Here is our target, a two-component system response regulator from an unclassified Candidatus Omnitrophota bacterium: MEKKKILVIDDEVNVTSLVKTRLEFHNYYVVPCYTSKRGLEITIREKPDLILMDVMMPDINGYELCKELKANPKTRTVPVILFSAKESDKHKMHEKCMEVGAQDYILKPYEQKELLDKIEKIITKKR

And here is the 90-residue minibinder we start from: NSEREFSEEEKKEMREEARRAIKAAKEGKSVRELAEEVMEVGLSDTMLDFITSYYLAVNKAIKDPKKRKEFIERVQALLALLVKLYNEQQ

Predicted structure:
């Protein structure tokens, strides 16, 4: 039995820890990444089956990093789910998701079941 | 999933259990003792939802960066131990 590998990119350590625990409880292997600057490097090294990535990060935001990942032949096939705050990105989130090549997005606050369902849908349909 | 919504009595019991776990942490109980008390109730998505909600609320209330870091480290240790204990029971 091989666990699917999920890379979680979020600069908020407490949030990352909670997401990691939830996903591990659901039998995923989780690699945390606490800075966007290392996102491309870690994606190449770890070759995850899916990336969960917060949009609002210092230095390189999640939209910019997603574009980098999709521009690189070694990483562009890795699906990305973007996380964003609801109040400021409602209409822009969908347009931005399509523009940067993200597979899906989720708005905060979100239910854990919503996150798990989106992950499962993408991972079982991967190719 | 056909799981039913918890009754008001069940919700009250879960809130009291979460309060007891937080009180134990304030009283200096170890992360292991706290994890074992949670596992007596049983680890589930519902329990993780309560843990998530309480820990996020407490983290938001902490103003001192040093205390916040200590809290985050304890949360990380608790969560890691819970998953470990759960996997050992499978």
């Amino acid at each position: 039995m091989e666990k699917k590998k999920i890379l979680v990119i979020d600069d908020e350590v407490n949030v990352t820890s909670l997401v990691k625990t939830r996903l591990e409880f659901h039998n995923y292997y989780v690699v945390p990444c606490y800075t966007s600057k290392r996102g491309l490097e870690i994606t190449i090294r770890e070759k995850p089956d899916l990336i969960l990535m917060d949009v609002m990060m210092p230095d390189i935001n999640g939209y910019e990093l997603c574009k980098e990942l999709k521009a690189n032949p070694k990483t562009r096939t890795v699906p990305v789910i973007l996380f964003s705050a609801k109040e400021s990105d409602k209409h822009k989130m969908h347009e931005k998701c399509m523009e940067v090549g993200a597979q899906d997005y989720i708005l905060k606050p979100y239910e854990q079941k919503e996150l798990l369902d989106k992950i499962e849908k993408i991972i079982t349909k991967k190719r | 999933n056909s799981e039913r919504e918890f009754s008001e009595e069940e919700k009250k019991e879960m809130r009291e259990e979460a309060r007891r776990a937080i009180k134990a942490a304030k009283e200096g109980k170890s992360v292991r003792e706290l994890a074992e008390e949670v596992m007596e109730v049983g680890l589930s998505d519902t329990m993780l939802d309560f843990i998530t909600s309480y820990y996020l609320a407490v983290n938001k209330a902490i103003k001192d960066p040093k205390k916040r870091k200590e809290f985050i480290e304890r949360v990380q240790a608790l969560l890691a131990l819970l998953v470990k204990l759960y996997n050992e029971q499978q």

The site is mostly helical. It takes in the target's V13, N14, S17, L18, T21, R22, E24, F25, H26 and Q112, along with N27 and Y34 in loops. The binder faces it with helices 3 and 4 and the loop leading into helix 3.

Every structure and binding effect here is a model prediction, and none is an experimental finding. A script picks the swaps, and each candidate is built on, and compared with, the best design so far, which I'll call the working design.

## Candidate 1: I72E and V83R

In silico, I72E and V83R, both in the binder's helix 4, should together raise affinity for the target. I72 only grazes the target's N14, whereas the glutamate makes a backbone hydrogen bond with it. V83 rests against the target's T21. The arginine keeps that contact, adds a hydrogen bond to T21 and reaches K20, though this brings like charges close together.

Elsewhere, the binder's Q76 gains a backbone hydrogen bond with N14, and its L56 loses touch with the target's L18. The new polar contacts may outweigh the costs, but we can't divide the credit between the swaps. Both go into the working design.

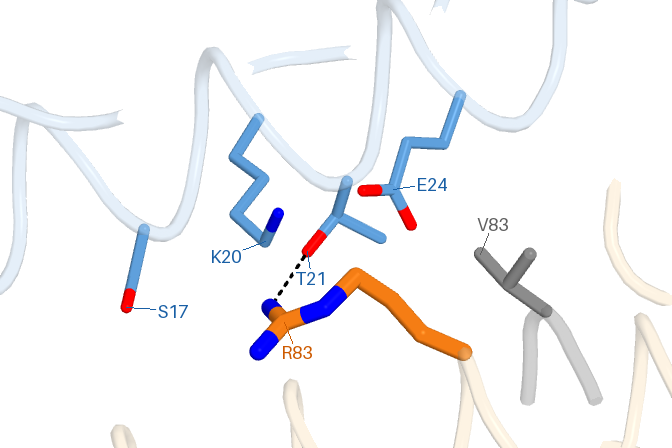
V83R beside the target's S17, K20, T21 and E24, with the old side chain in gray, the new one in orange and target residues in blue. Each close-up shows one of several predicted models, with close polar atoms joined by dashes; the text goes by what most predictions agree on, which may be fewer bonds.

## Candidate 2: Q76E

With Q76E introduced in helix 4, the binder's predicted affinity rises. The glutamine lies against the target's V13 and has that backbone hydrogen bond with N14. The glutamate trades these for a hydrogen bond to the target's S17. Meanwhile the binder's E72 settles against N14, and its R83 also bonds to S17.

A carboxylate is a good acceptor for a serine hydroxyl, which may be part of the benefit. We carry E76 forward.

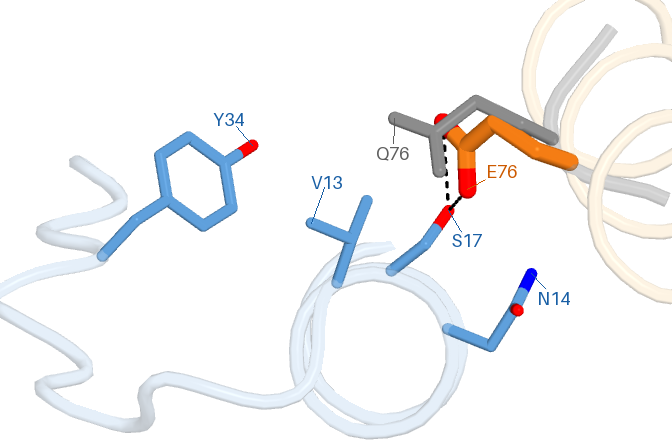
Q76E with the target's V13, N14, S17 and Y34.

## Candidate 3: L43R and D49E

Swapped into the working design, L43R and D49E are predicted to impair binding severely. The model no longer places the binder with confidence, so we can only reason from the old contacts. L43, in the binder's loop, lies against the target's F25, and D49, in helix 3, forms a salt bridge with the target's R22.

Arginine puts a charge where leucine covered an aromatic ring. Glutamate keeps the negative charge but holds it one carbon farther out. Either could be the trouble, and we keep neither.

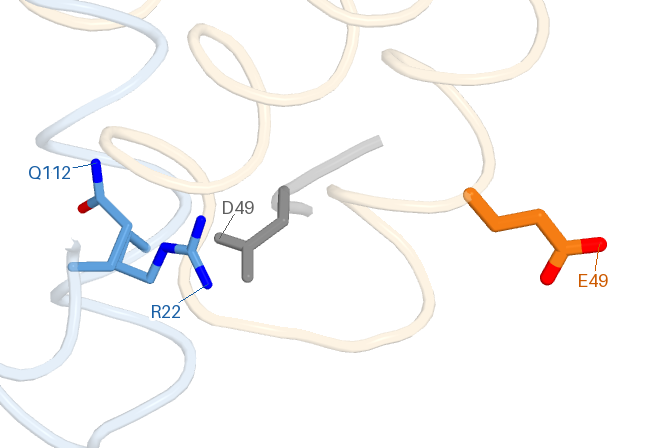
D49E laid onto the earlier design's pose, near the target's R22 and Q112.

## Candidate 4: Y55F and E76R

Next come Y55F in helix 3 and E76R in helix 4, and the predicted consequence for complex formation is a large loss. No reliable pose emerges. In the working design, Y55 sits against the target's N14 and L18, while E76 bonds to S17.

Phenylalanine keeps the ring but drops a hydroxyl that may suit the polar N14. Arginine reverses the charge at 76 and replaces an acceptor with a donor. We can't tell which matters more, and the working design stands.

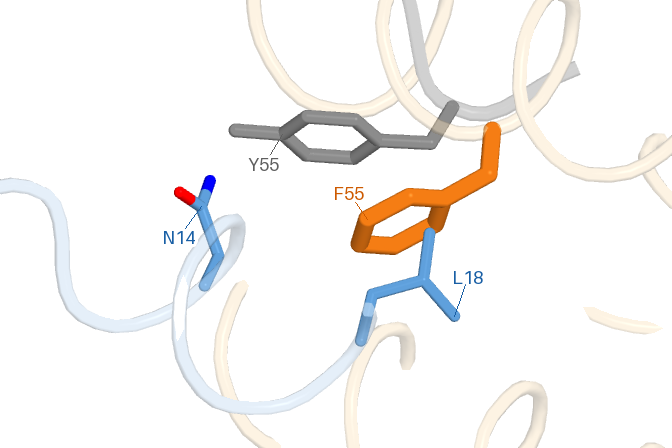
Y55F next to the target's N14 and L18.

## Candidate 5: L79R

In silico, L79R should lower affinity sharply. This helix 4 leucine nestles against the target's S17, L18 and T21, and with arginine there the binder's placement becomes uncertain. My inference is that this patch favors a compact hydrophobic side chain, since it offers no acidic partner to offset burying a positive charge. L79 stays.

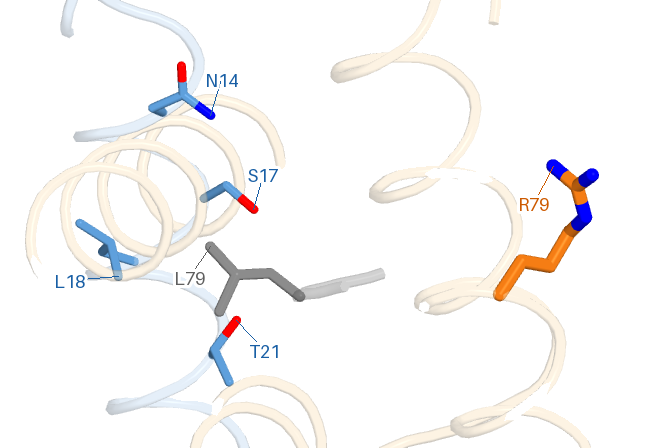
L79R laid onto the earlier design's pose, among the target's N14, S17, L18 and T21.

## Candidate 6: L43A and D49N

With L43A in the loop and D49N in helix 3, computed affinity falls a long way, and there is no dependable pose to inspect. Alanine is probably too short to cover the target's F25 as leucine does. Asparagine has about the size of aspartate but lacks the charge for a salt bridge with the target's R22. These positions have again changed together, so their effects remain entangled. We drop both swaps.

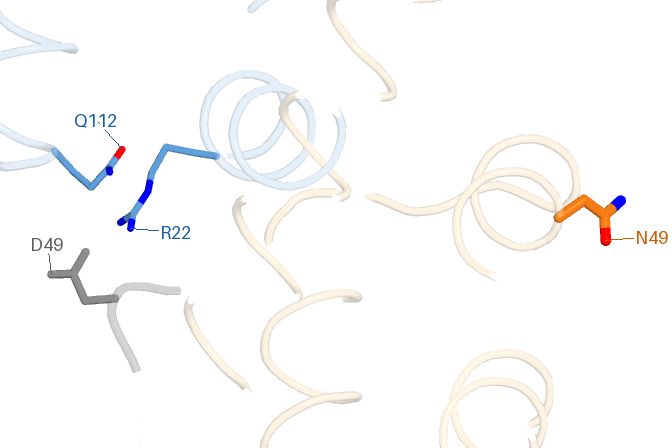
D49N laid onto the earlier design's pose, with the target's R22 and Q112.

## Candidate 7: E72I

Put into the working design, E72I, which restores the starting residue in helix 4, is expected to weaken binding greatly. E72 touches the target's N14 and shares a backbone hydrogen bond with it. With isoleucine, the model can't settle on a binding mode.

This time position 72 changes alone, so we can say that glutamate matters in this background, plausibly because a polar side chain suits the surroundings of N14. The starting design does dock with I72, so context seems to count. We keep E72.

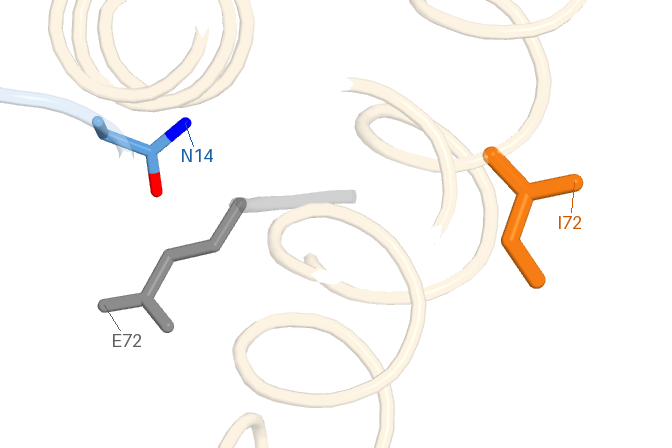
E72I laid onto the earlier design's pose, beside the target's N14.

## Candidate 8: T52S and R83V

For T52S in helix 3 with R83V in helix 4, the computed consequence for complex formation is a large gain. Serine is threonine minus a methyl group, and it still touches the target's L18. Going back to valine at 83 gives up hydrogen bonds to the target's S17 and T21 and packing against K20 and T21. The valine leans on the target's E24 instead.

The neighbors shift too. The binder's L56 now meets N14 and L18, its E72 leaves N14 for V13, and its E76 loses the bond to S17. So the prediction improves even as hydrogen bonds disappear. Perhaps the smaller side chains let the helices sit more snugly, or removing a positive charge near K20 helps. Neither swap is tested alone, and both join the working design.

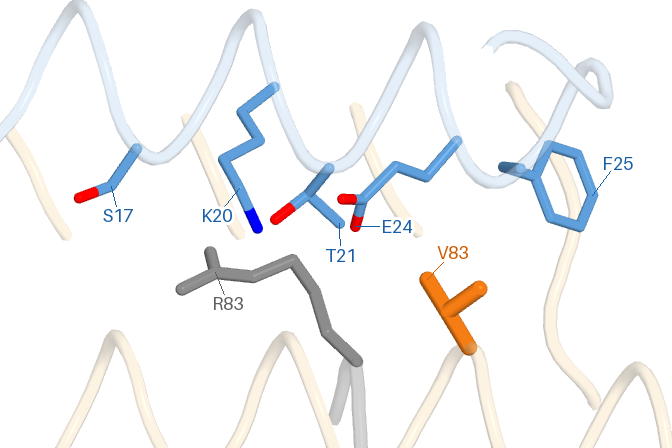
R83V with the target's S17, K20, T21, E24 and F25.

## Candidate 9: D45V and L48Q

In silico, D45V and L48Q, both in helix 3, should cut affinity drastically, and the model finds no convincing complex. D45 is a busy residue. It has a salt bridge and a backbone hydrogen bond with the target's R22, lies against F25 and H26, and hydrogen-bonds to H26. L48 rests on R22 and F25.

Valine can't supply the charge or a side-chain hydrogen bond, and glutamine makes a greasy contact polar. Either mismatch could explain the result, and we take neither forward.

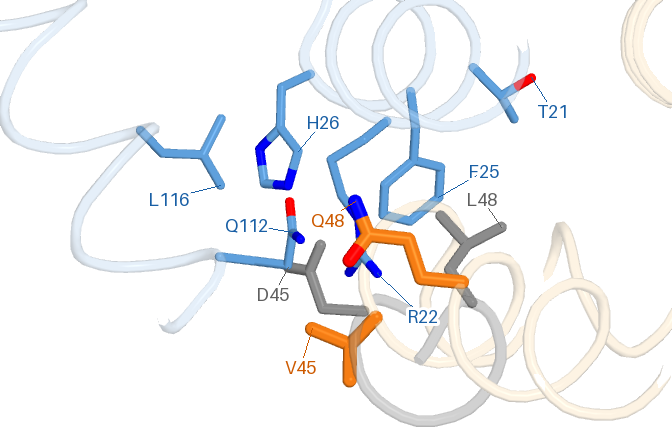
D45V and L48Q laid onto the earlier design's pose, facing the target's T21, R22, F25, H26, Q112 and L116.

## Candidate 10: L79W and V83A

With L79W and V83A introduced in helix 4, modelled affinity drops steeply, and the pose is too uncertain to read. In the working design, L79 contacts the target's S17 and T21, and V83 contacts E24. Tryptophan is hydrophobic but may be too bulky for the leucine's space, while alanine may fall short of E24. We can't separate the two, and both are discarded.

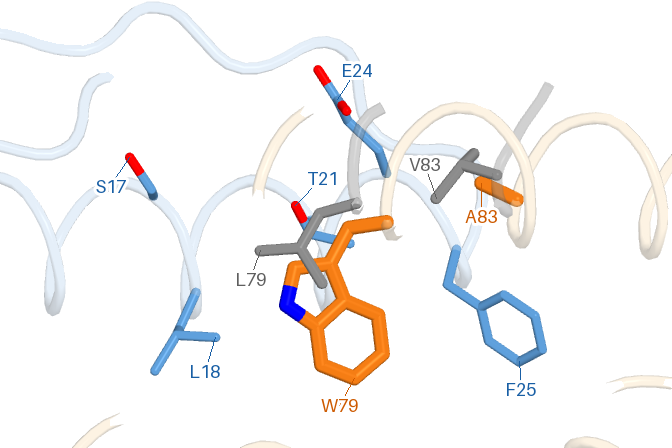
L79W and V83A with the target's S17, L18, T21, E24 and F25.

## Candidate 11: L79K

Swapped into helix 4 of the working design, L79K badly impairs predicted binding. Here we do have a pose. Where leucine packs against the target's S17 and T21, lysine hydrogen-bonds to S17 and lies along L18 and T21. The binder's Y55 and E76 gain hydrogen bonds to N14 and S17 respectively, and its V83 reaches F25.

Against that, the binder's D45 loses its backbone bond with R22, L56 leaves N14, and E72 leaves V13. As with arginine, I suspect that burying a charge costs more than the new bonds repay. We hold on to leucine.

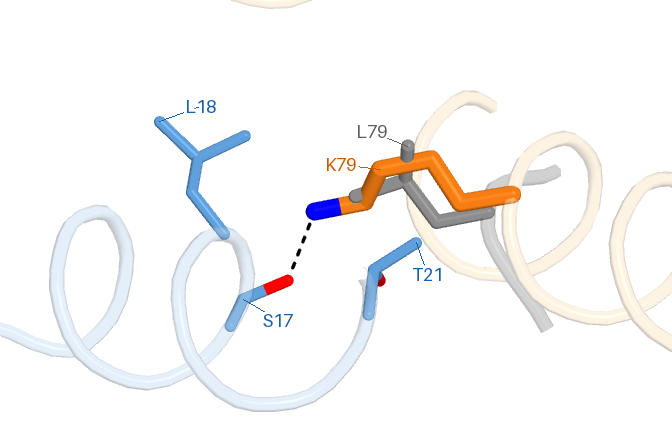
L79K against the target's S17, L18 and T21.

## Candidate 12: E70R

For E70R, the predicted effect on complex formation is essentially nil. The position is in helix 4, but neither glutamate nor arginine makes a lasting contact with the target, which is probably why even a charge reversal goes unnoticed. The working design keeps E70.

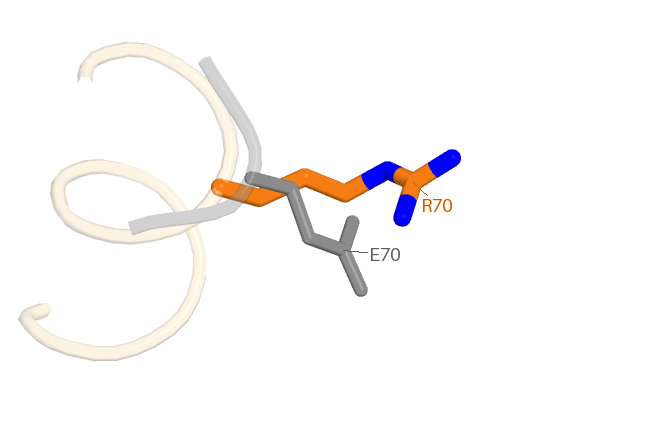
E70R, with no target residue close enough to be drawn.

## Candidate 13: L48Y

In silico, L48Y should reduce affinity by a wide margin, and no trustworthy pose remains. This helix 3 leucine fits against the target's R22 and F25. You might expect an aromatic ring to enjoy both neighbors, but tyrosine is longer, more rigid and tipped with a hydroxyl, and it may simply not fit. We retain L48.

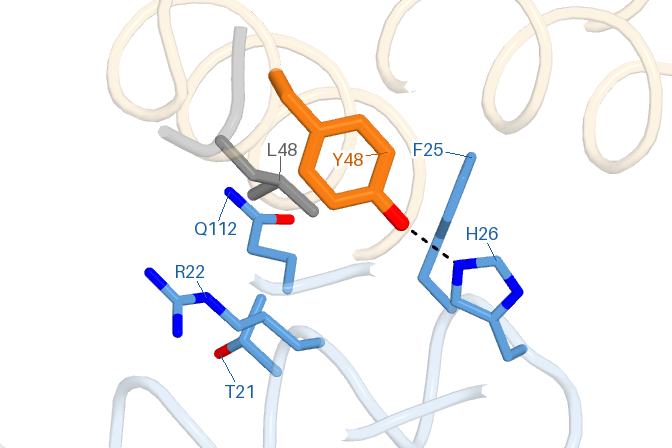
L48Y with the target's T21, R22, F25, H26 and Q112.

## Candidate 14: E72D

With E72D introduced in helix 4, predicted affinity holds about steady. The glutamate touches the target's V13, while the shorter aspartate only brushes N14. Taken with the isoleucine result, this suggests that a polar or acidic character matters more here than exact reach, although the backgrounds differ. With no clear advantage to the swap, E72 remains.

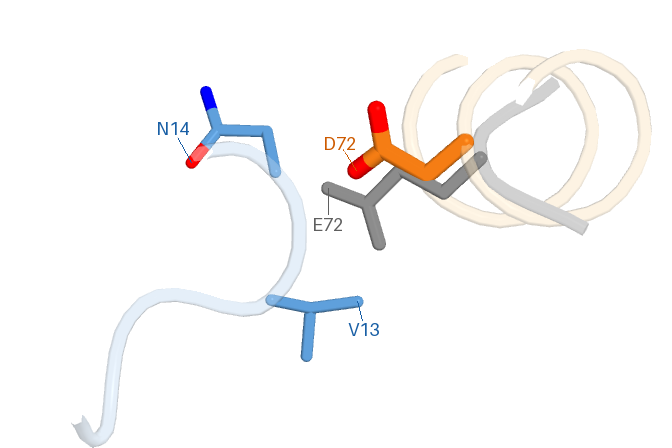
E72D near the target's V13 and N14.

## Candidate 15: L43Y and N59P

Placed in the working design, L43Y and N59P are computed to damage binding heavily, leaving no well-defined complex. Tyrosine brings extra bulk to the loop position that covers the target's F25. N59 hardly reaches the target's N14, but it lies in helix 3, where proline would remove a backbone hydrogen-bond donor and could kink the helix. The cause might be fit, fold or both, and neither swap is kept.

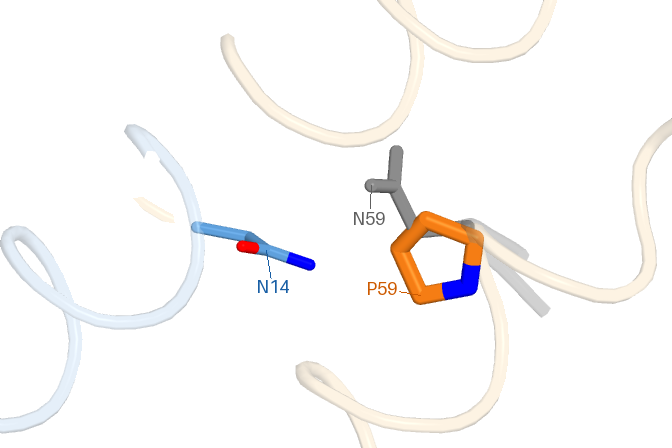
N59P laid onto the earlier design's pose, near the target's N14.

## Candidate 16: D49Q

The modelled consequence of D49Q for complex formation is a large loss, with the binder's position left unresolved. Now this helix 3 residue changes alone, and neutral glutamine can't replace the salt bridge to the target's R22. Candidates carrying glutamate or asparagine here also fared poorly, though each had a second swap. A short, negatively charged side chain seems to suit this spot, and D49 stays.

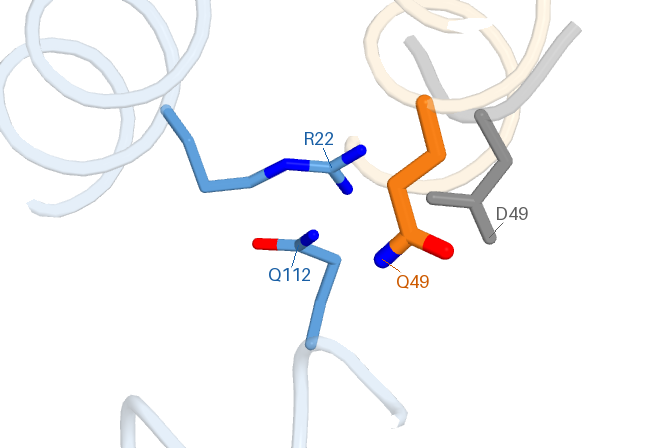
D49Q laid onto the earlier design's pose, beside the target's R22 and Q112.

## What this target asks of a binder

The best design overall is candidate 8: NSEREFSEEEKKEMREEARRAIKAAKEGKSVRELAEEVMEVGLSDTMLDFISSYYLAVNKAIKDPKKRKEFEERVEALLALLVKLYNEQQ

It differs from the start by T52S, I72E and Q76E, with position 83 back at valine. It is predicted to bind far better than the starting design, and the model is confident about its interface.

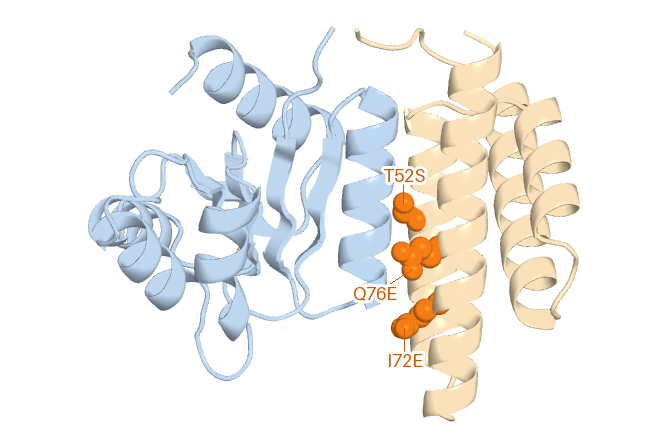
The whole final complex, with the target in pale blue, the binder in pale orange and side chains that differ from the start as orange spheres.

So what do the predictions favor? Around the target's R22 and H26, they favor short acidic side chains, the binder's D45 and D49, with the cleaner evidence for D49. Around the target's F25, they favor hydrophobic cover from L43, L48 and Y86, although L43 only ever changes alongside another residue and Y86 goes untested.

Farther along the site, the binder's S52, Y55 and L56 gather around the target's L18, with Y55 and L56 also reaching N14. Its L79 rests on S17 and T21, and its V83 on E24. Near V13 and N14, the models accept either acid at binder position 72. Glutamate is also favored at 76, though its bond to S17 does not persist in the final pose.

The predictions argue against a positive charge at binder position 79, a bulky ring at 48, and losing the charge at 49. More tentatively, they discourage isoleucine at 72 and proline within helix 3. Above all, they favor close packing around the salt bridges to R22, and extra hydrogen bonds are no guarantee of a better design.